Mutating an antibody Fv against a bacterial COQ10 START domain protein

The starting design is an antibody Fv that sits across several strands of its target, the bacterial coenzyme Q-binding protein COQ10 START domain-containing protein, and reaches a neighboring loop and helix. All structures and outcomes here are computed rather than measured, so read each effect on binding as a prediction.

Target sequence: MTEIRRSALLPYSSGIIYQLINDVESYPQYMDGCVGAEVLSRSEDLMEARLDLAKAGIKLSFITRNQLKHNRSVSLKLVDGPFDDLRGEWTLLALGDEACKVSLHLHFVLANSLVGAATKQLFNSVANNLVDALVKRANAQYGK

Starting design: VH: EVTLKESGPALVKPTQTLTLTCTFSGFSLTTSNVGVGWIRQPPGKALEWLANIYSSDSKLYNPSLKNRLTISKDTSKNQVVLTMTNMDPVDTATYYCARVRYMFLLVWGQGTMVTVSS VL: DIQMTQSPSSLSASVGDRVTITCLASEDIGDALAWYQQKPGKAPKLLIYATSNLQSGVPSRFSGSGSGTDYTLTISSLQPEDFATYYCQQGFKGKITFGGGTKVEIK

Predicted starting complex, target first:
């Protein structure tokens, strides 16, 4: 069982960071270990997405269903993939109009019968670096 | 013990809509990462995946058939329903439902033969 | 879409023979591969999932191997009940694709 809790203070509005979190099809451009992404469906309060991870000959693909609260949170749950459990929540706290605190809480259990230690290390590495990758992307796109 | 059973018409005319029901027991669509899928097999030919539905109500469709397929569930009845529009004689096949997990088809129903002809 | 090329399409073998069936994926599928056995008039039965994991109740003479794009089902000593059609199936990228099947017949 693994838990990841990460946060960052950013000089960008919660709206900007919310849009970056939900721009999942751009993740392969900047998120180390993410090699593919596809939005399978989207509405105002719901997004279903597939993510493909790869590193050093190891690959992992999974689908999440994300419940969206505009500019405030993104709650994700597993639809299908080599996990026994996958749940997470992005939370955004507006700090005025031009800053926010972004937080990620992620809980995951990879299915031991389907994946080995290297696959667990791949997912853990990508997951631990998610917030830092997002911060770097935000700075590249919106930094002064 | 997990079982699944397909039901629906044995004969459908061209252009009609096929409706198939999968009734299952031994599990419920309340657990994440669990679903029911539909697969067909034309006589003497290979298997073809049609669609999956999950406990979350998330749906996956074969891209080549997506415009013709609708999948839904009734969790209280342990049923999954597939509809396929604009049936054609090439759609003649045995249709199976199966329990899905990890994108694998763990337990299959016995199948139901559907013939499409005038 | 990921395509699965299964070979051979058929083979003849004797009881006791070692049988090897291969599947080639059009791209790396990350070990997301299953093998099914189908006897005439019956539904397919899962044999192996995630490349090499035997499903409960499947005899140990069945084994799976491979990685990347190349996958193999092996029957170490063919038995009379093993004469059937075998299908590989990939489950990567949220789609399911089957191979064309391999019919194993008695020689």
């Amino acid at each position: 069982m693994t838990e990841i809790r990460r946060s960052a203070l950013l000089p960008y509005s919660s709206g900007i960071i919310y849009q970056l979190i939900n721009d999942v099809e751009s993740y392969p451009q900047y998120m180390d270990g993410c090699v593919g992404a596809e939005v399978l469906s989207r509405s105002e309060d719901l997004m279903e997405a597939r993510l493909d991870l790869a590193k050093a000959g190891i690959k992992l693909s999974f689908i999440t269903r994300n419940q969206l609260k505009h500019n405030r949170s993104v709650s994700l749950k597993l639809v299908d993939g080599p996990f026994d459990d996958l749940r997470g929540e992005w939370t955004l706290l507006a700090l005025g109009d031009e800053a926010c605190k972004v937080s990620l809480h992620l809980h995951f259990v990879l299915a031991n019968s389907l994946v080995g230690a290297a696959t667990k290390q791949l997912f853990n590495s990508v997951a631990n670096n998610l917030v830092d990758a997002l911060v770097k992307r935000a700075n590249a796109q919106y930094g002064k | 013990e997990v079982t699944l059973k397909e039901s629906g018409p044995a004969l459908v005319k061209p252009t009609q809509t096929l409706t198939l029901t999968c009734t299952f027991s031994g599990f419920s669509l309340t657990t994440s990462n669990v679903g029911v899928g539909w697969i067909r097999q034309p006589p003497g030919k290979a298997l073809e995946w049609l669609a999956n539905i999950y406990s979350s109500d998330s749906k996956l469709y074969n891209p080549s058939l997506k415009n013709r397929l609708t999948i839904s569930k009734d969790t209280s009845k342990n049923q999954v329903v597939l509809t396929m529009t604009n049936m054609d004689p090439v759609d003649t096949a045995t249709y199976y439902c199966a329990r899905v997990r990890y994108m694998f088809l763990l337990v299959w129903g016995q199948g139901t033969m559907v013939t499409v002809s005038s | 879409d990921i395509q699965m090329t299964q070979s051979p399409s058929s083979l003849s073998a004797s009881v006791g023979d070692r049988v090897t069936i291969t599947c080639l994926a059009s791209e790396d599928i990350g070990d997301a591969l299953a093998w099914y056995q189908q006897k005439p008039g019956k539904a397919p039965k899962l044999l192996i999932y995630a490349t090499s994991n035997l499903q409960s109740g499947v005899p140990s003479r069945f084994s799976g191997s491979g990685s990347g794009t190349d996958y193999t089902l092996t029957i170490s000593s063919l038995q009379p009940e093993d004469f059937a059609t075998y299908y590989c199936q990939q489950g990567f990228k949220g789609k399911i694709t089957f191979g064309g099947g391999t019919k194993v017949e008695i020689k």

Numbering is sequential along each chain and follows no antibody scheme. Binder residues carry the prefix VH or VL, and unprefixed residues belong to the target.

In CDR-H1, VH N33 rests on L78 and hydrogen-bonds to the F83 backbone. In CDR-H2, VH Y54 covers V79 and D80, VH S58 hydrogen-bonds to E48 and R65, and VH L60 lies against I63. In CDR-H3, VH Y102 and VH M103 make backbone hydrogen bonds with D80. VL F92 and VL K93 lie over the strands around D52 and S61, while VL Y49 and VL N53 meet the helix at L114 and S113.

1. VH S32A + VH D57G + VH S58A is predicted to make binding much stronger. VH A32 settles against L78, which the serine only grazes, and VH G57 brushes E48. VH A58 gives up the hydroxyl's bonds to E48 and R65 and rests against E48. The pose shifts: VH S56 now bonds to E48, VH N33 pairs backbone to backbone with V79, and VH Y54 reaches I63 while losing its bond to D80. Smaller side chains may let these loops seat better, though no single mutation can be credited. This mutant becomes the template.

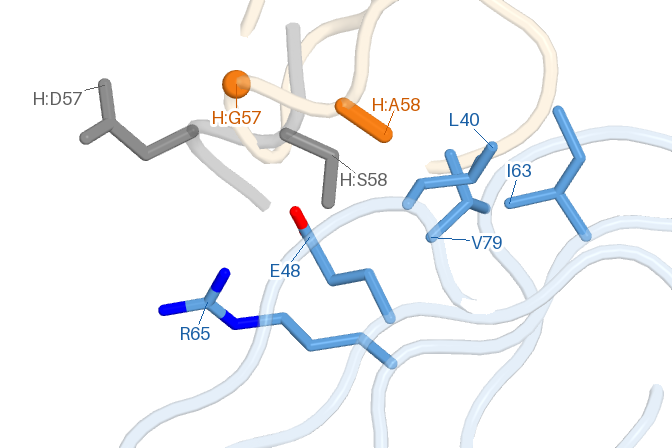
VH S58A and VH D57G beside target E48, R65 and V79, with old side chains gray, new ones orange and target residues blue. Only one of the repeated predictions is pictured each time, with dashes for its possible hydrogen bonds; the text follows the consensus of the predictions, so the two can differ.

2. VH A58S + VH L60R + VL K93F likely makes the Fv a much looser binder than the template, as modelled. In the template, VH L60 contacts L40 and I63, and VL K93 contacts V35 and D52. The mutant cannot be placed reliably, so its contacts offer no explanation. One guess is that a charged arginine suits the nonpolar L40 and I63 poorly. The template is unchanged.

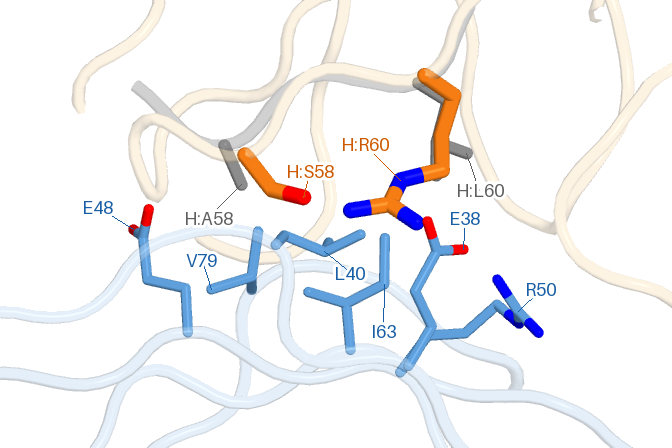
VH A58S and VH L60R, laid onto the template's pose, near target L40, E48, R50 and I63.

3. There is reason to expect that VH T30S + VH N33G + VH F104Y makes binding much weaker. VH G33 keeps the backbone pairing with V79 but lacks the amide that bonds to the G81 and F83 backbone, and VH A32 leaves L78. VH position 30 has no lasting contact either way, and VH Y104 still meets L114. The missing asparagine is the likeliest cause, though it is not tested alone. The mutations are dropped.

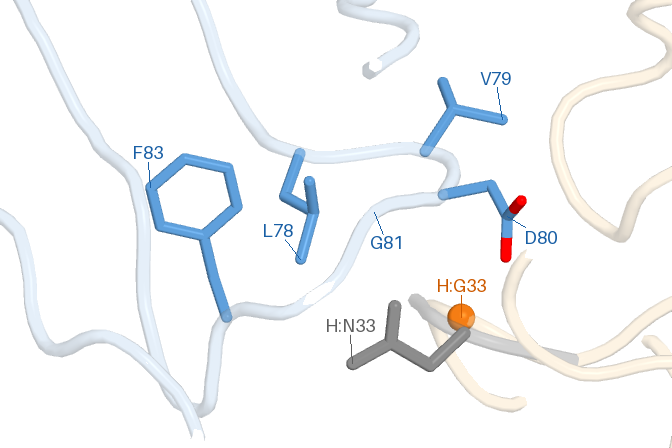
VH N33G beside target V79, G81 and F83.

4. VH N33G + VH A58S + VL K93F makes predicted binding much weaker. This time VH G33 loses even the V79 pairing. VH S58 regains its bonds to E48 and R65 as VH S56 releases E48, and VL F93 moves from V35, D52 and S61 to R50. The restored serine bonds apparently cannot offset the losses, and the template stays.

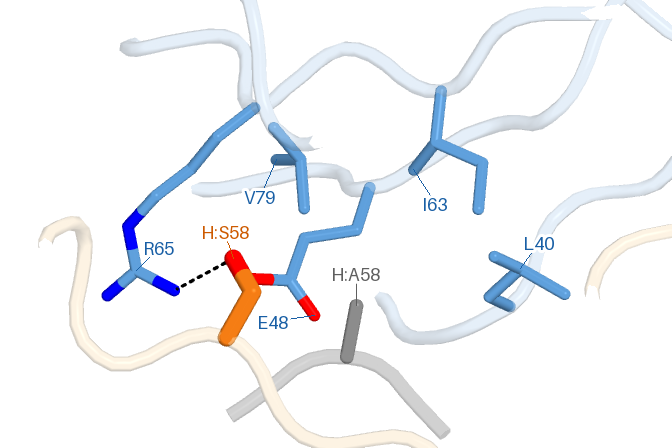
VH A58S among target E48, R65 and V79.

5. By prediction, VH N33G + VH L60R + VH F104Y likely leaves the Fv a looser binder than the template. The bonds from VH position 33 to G81 and F83 vanish again. VH R60 leaves L40 and I63 and lies near R50, where like charges probably repel. VH Y104 stays on L114. New contacts from VL Y49 to N112 and from VL A50 to V115 may explain why the setback is smaller than in mutant 3. Nothing is carried forward.

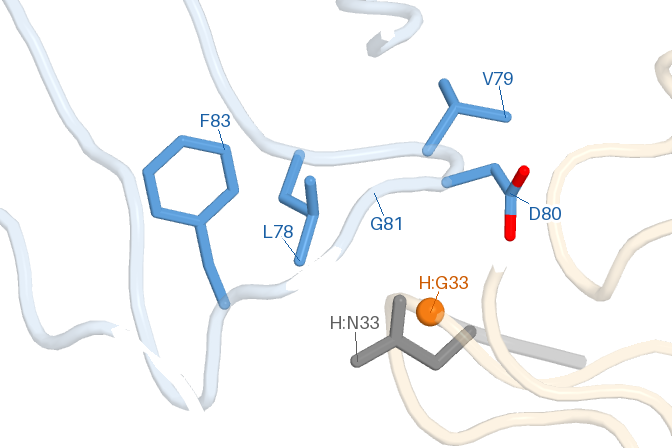
VH N33G with target L78, V79, D80, G81 and F83.

6. VL F92G + VL K93F can be expected to make binding much weaker. VL F92 spreads over V35, D52, K59, L60 and S61, whereas glycine holds no steady contact. VL F93 covers part of that patch but lacks the backbone hydrogen bond with S61. An aromatic ring one position along seems a poor substitute, and the pair is set aside.

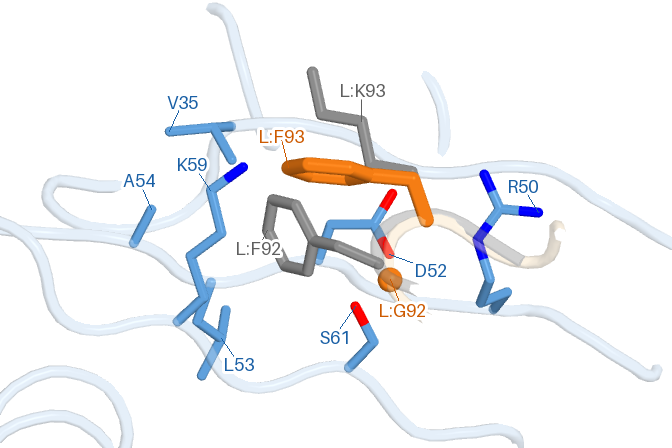
VL K93F and VL F92G over target V35, D52, K59 and S61.

7. VH G57R + VH Y102G + VL E27Q makes computed binding much weaker. The template's VH Y102 bonds to the S61 backbone and lies against G81 and P82, while VH G57 and VL E27 only skim the target. Removing the tyrosine ring is a plausible cause, but with no dependable pose for the mutant, the added arginine cannot be ruled out. The template stands.

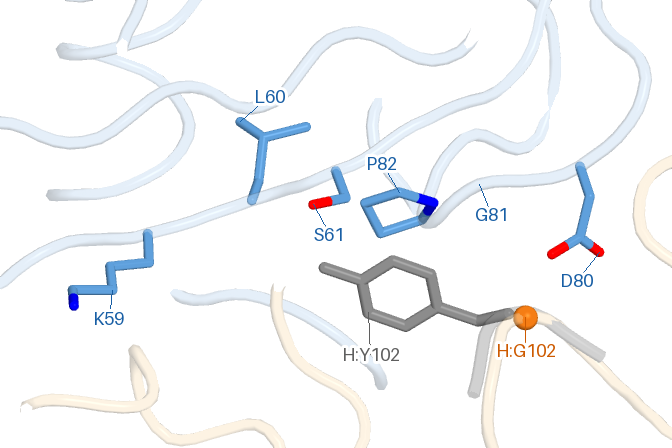
VH Y102G, laid onto the template's pose, near target S61, D80, G81 and P82.

8. Relative to the template, VH N33G + VH L60R + VL K93F likely gives a much looser binder in the model. VH G33 makes none of the asparagine's hydrogen bonds, VH R60 keeps L40 but loses I63, and VL F93 trades V35 and S61 for R50. VH A32 and VH F104 also come off L78 and L114, suggesting a disturbance across the interface. The mutant is discarded.

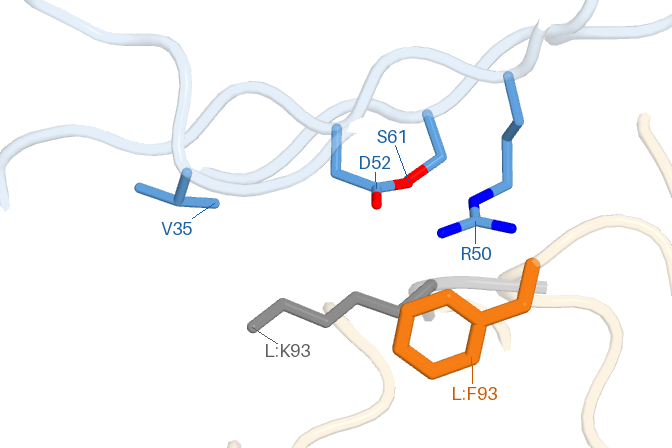
VL K93F beside target V35, R50, D52 and S61.

9. There is reason to expect that VH A32G + VH N33S + VH L60F makes binding much weaker. VH G32 leaves L78, and VH S33 takes up that contact without the bonds to V79, G81 and F83. VH F60 sits on V79 instead of L40 and I63. The pose shifts, and VH S56 loses its bonds to E48 and R65. Serine may be too short for its site and phenylalanine too bulky. The template is retained.

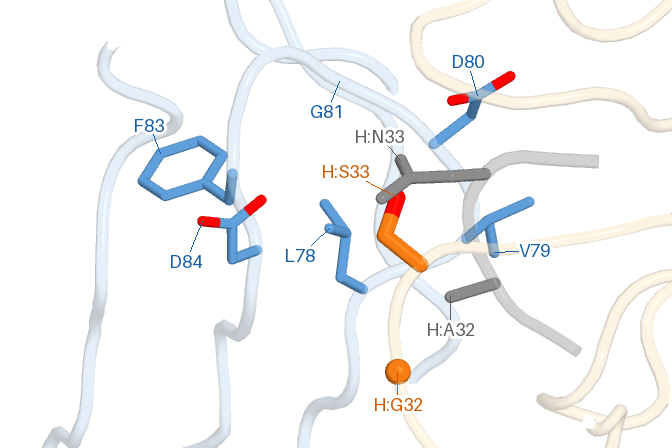
VH N33S and VH A32G near target L78, V79, G81, F83 and D84.

10. VH A32V + VH A58S + VL A32L is predicted to make binding weaker. Although larger than alanine, VH V32 only grazes L78. VH S58 bonds to E48, and VH S56 again loses that partner, suggesting that the two serines compete. VL L32 just reaches K59. These mutations are not adopted.

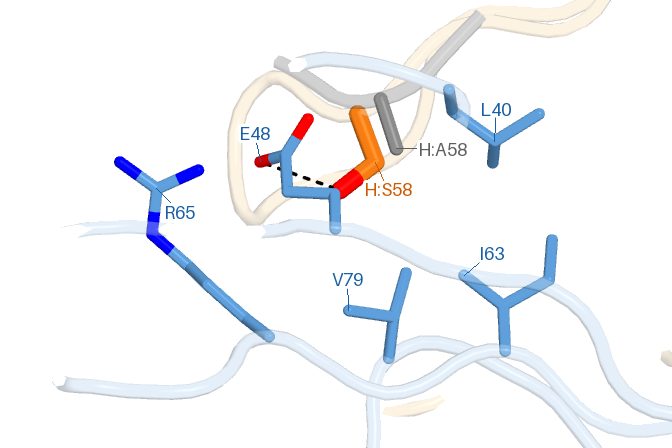
VH A58S with target L40, E48, I63, R65 and V79.

11. VH L60I + VL N53I likely makes the modelled Fv a much looser binder than the template. VH I60 holds L40 but loses I63, so shape may matter here as well as hydrophobicity. VL I53 gains contact with L114 but has no polar side chain to bond to the S113 backbone. VH R101 also loses its bond to the F83 backbone. Either mutation could be responsible, and neither is kept.

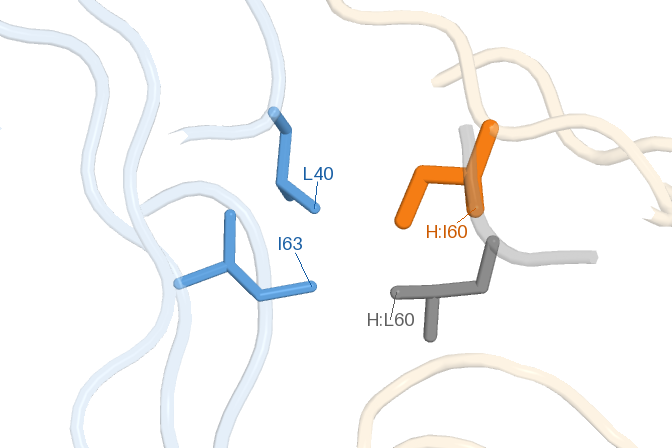
VH L60I beside target L40 and I63.

12. VH A32N + VL N53T + VL K93F is expected to make binding weaker. VH N32 only brushes L78, though VH N33 picks up that contact. VL T53 loses the S113 hydrogen bond, and VL F93 stays on V35 and D52 without the bond to S61. The missing hydrogen bonds may account for the decline. The template remains.

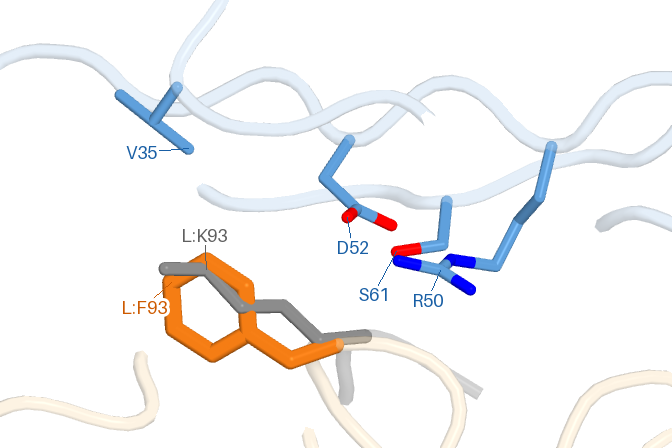
VL K93F with target V35, R50, D52 and S61.

13. VL I29V + VL A32L makes predicted binding stronger. Direct contact is faint: VL V29 grazes K59 as isoleucine does, and VL L32 just reaches L60 and S61, where alanine has no steady contact. The benefit is probably indirect. VL D28 exchanges its backbone hydrogen bond with K59 for a salt bridge, VH R101 gains a bond to the G81 backbone, and VH Y102 meets L114. VL A32L also appears in mutant 10, so it does not guarantee a gain. Both mutations join the template.

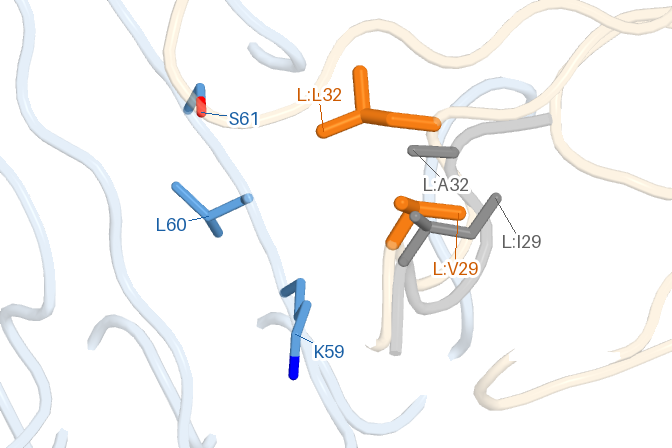
VL A32L and VL I29V near target K59, L60 and S61.

14. Against the new template, VH S56K + VH Y102Q + VL G94W likely gives a much looser binder, by prediction. VH K56 loses the serine's bonds to E48 and R65. VH Q102 keeps D80, G81 and P82 but loses S61 and L114. VL W94 makes broad new contact with R50, S61, F62, I63 and D80, yet the pose shifts, and VH Y54, VH F104 and VL F92 come off I63, L114 and V35, respectively. The tryptophan may act as a wedge. The mutant is set aside.

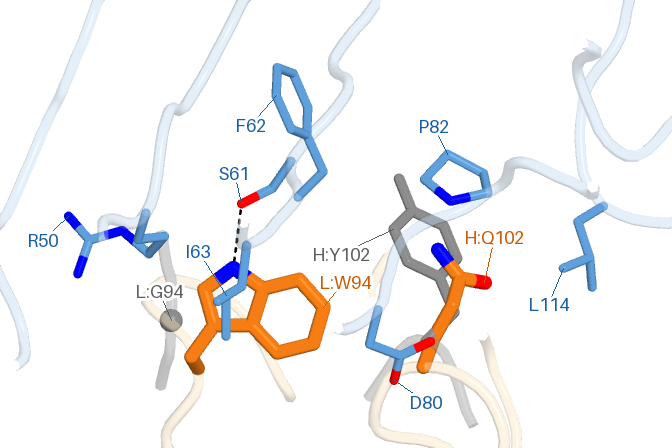
VH Y102Q and VL G94W among target R50, S61, I63, D80, P82 and L114.

The best design is mutant 13, which carries VH S32A + VH D57G + VH S58A + VL I29V + VL A32L. It is predicted to bind much more strongly than the start, and its interface is modelled with confidence.

Final design: VH: EVTLKESGPALVKPTQTLTLTCTFSGFSLTTANVGVGWIRQPPGKALEWLANIYSSGAKLYNPSLKNRLTISKDTSKNQVVLTMTNMDPVDTATYYCARVRYMFLLVWGQGTMVTVSS VL: DIQMTQSPSSLSASVGDRVTITCLASEDVGDLLAWYQQKPGKAPKLLIYATSNLQSGVPSRFSGSGSGTDYTLTISSLQPEDFATYYCQQGFKGKITFGGGTKVEIK

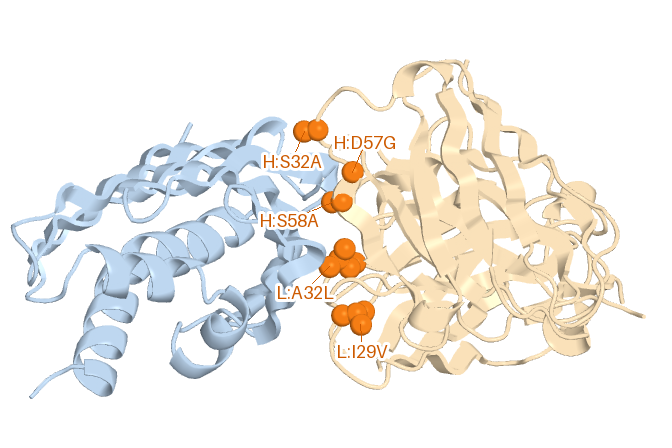
The whole final complex, with the target pale blue, the binder pale orange and side chains that differ from the start as orange spheres.

Every mutant combines mutations, so preferences at single positions are inferred. The predictions favor small residues where VH approaches the strands: VH A32 at L78, and VH G57 and VH A58 near E48, leaving VH S56 to bond to that glutamate. They favor polar side chains that reach the target's backbone, with VH N33 and VH R101 at G81 and F83, and VL N53 at S113.

Aromatic residues carry much of the modelled packing: VH Y54 over I63 and V79, VH Y102 between S61 and P82, VL F92 across V35 and K59, and VH F104 and VL Y49 on L114. The predictions also favor leucine at VH 60 to span L40 and I63, lysine at VL 93 beside D52, and the pair VL V29 and VL L32, with the acidic VL D28 facing K59.

They disfavor combinations that cut VH N33, VH Y102 or VL F92 down to glycine, put a charged, aromatic or beta-branched residue at VH 60, place phenylalanine at VL 93, or add bulk that wins local contact at the expense of the established pose.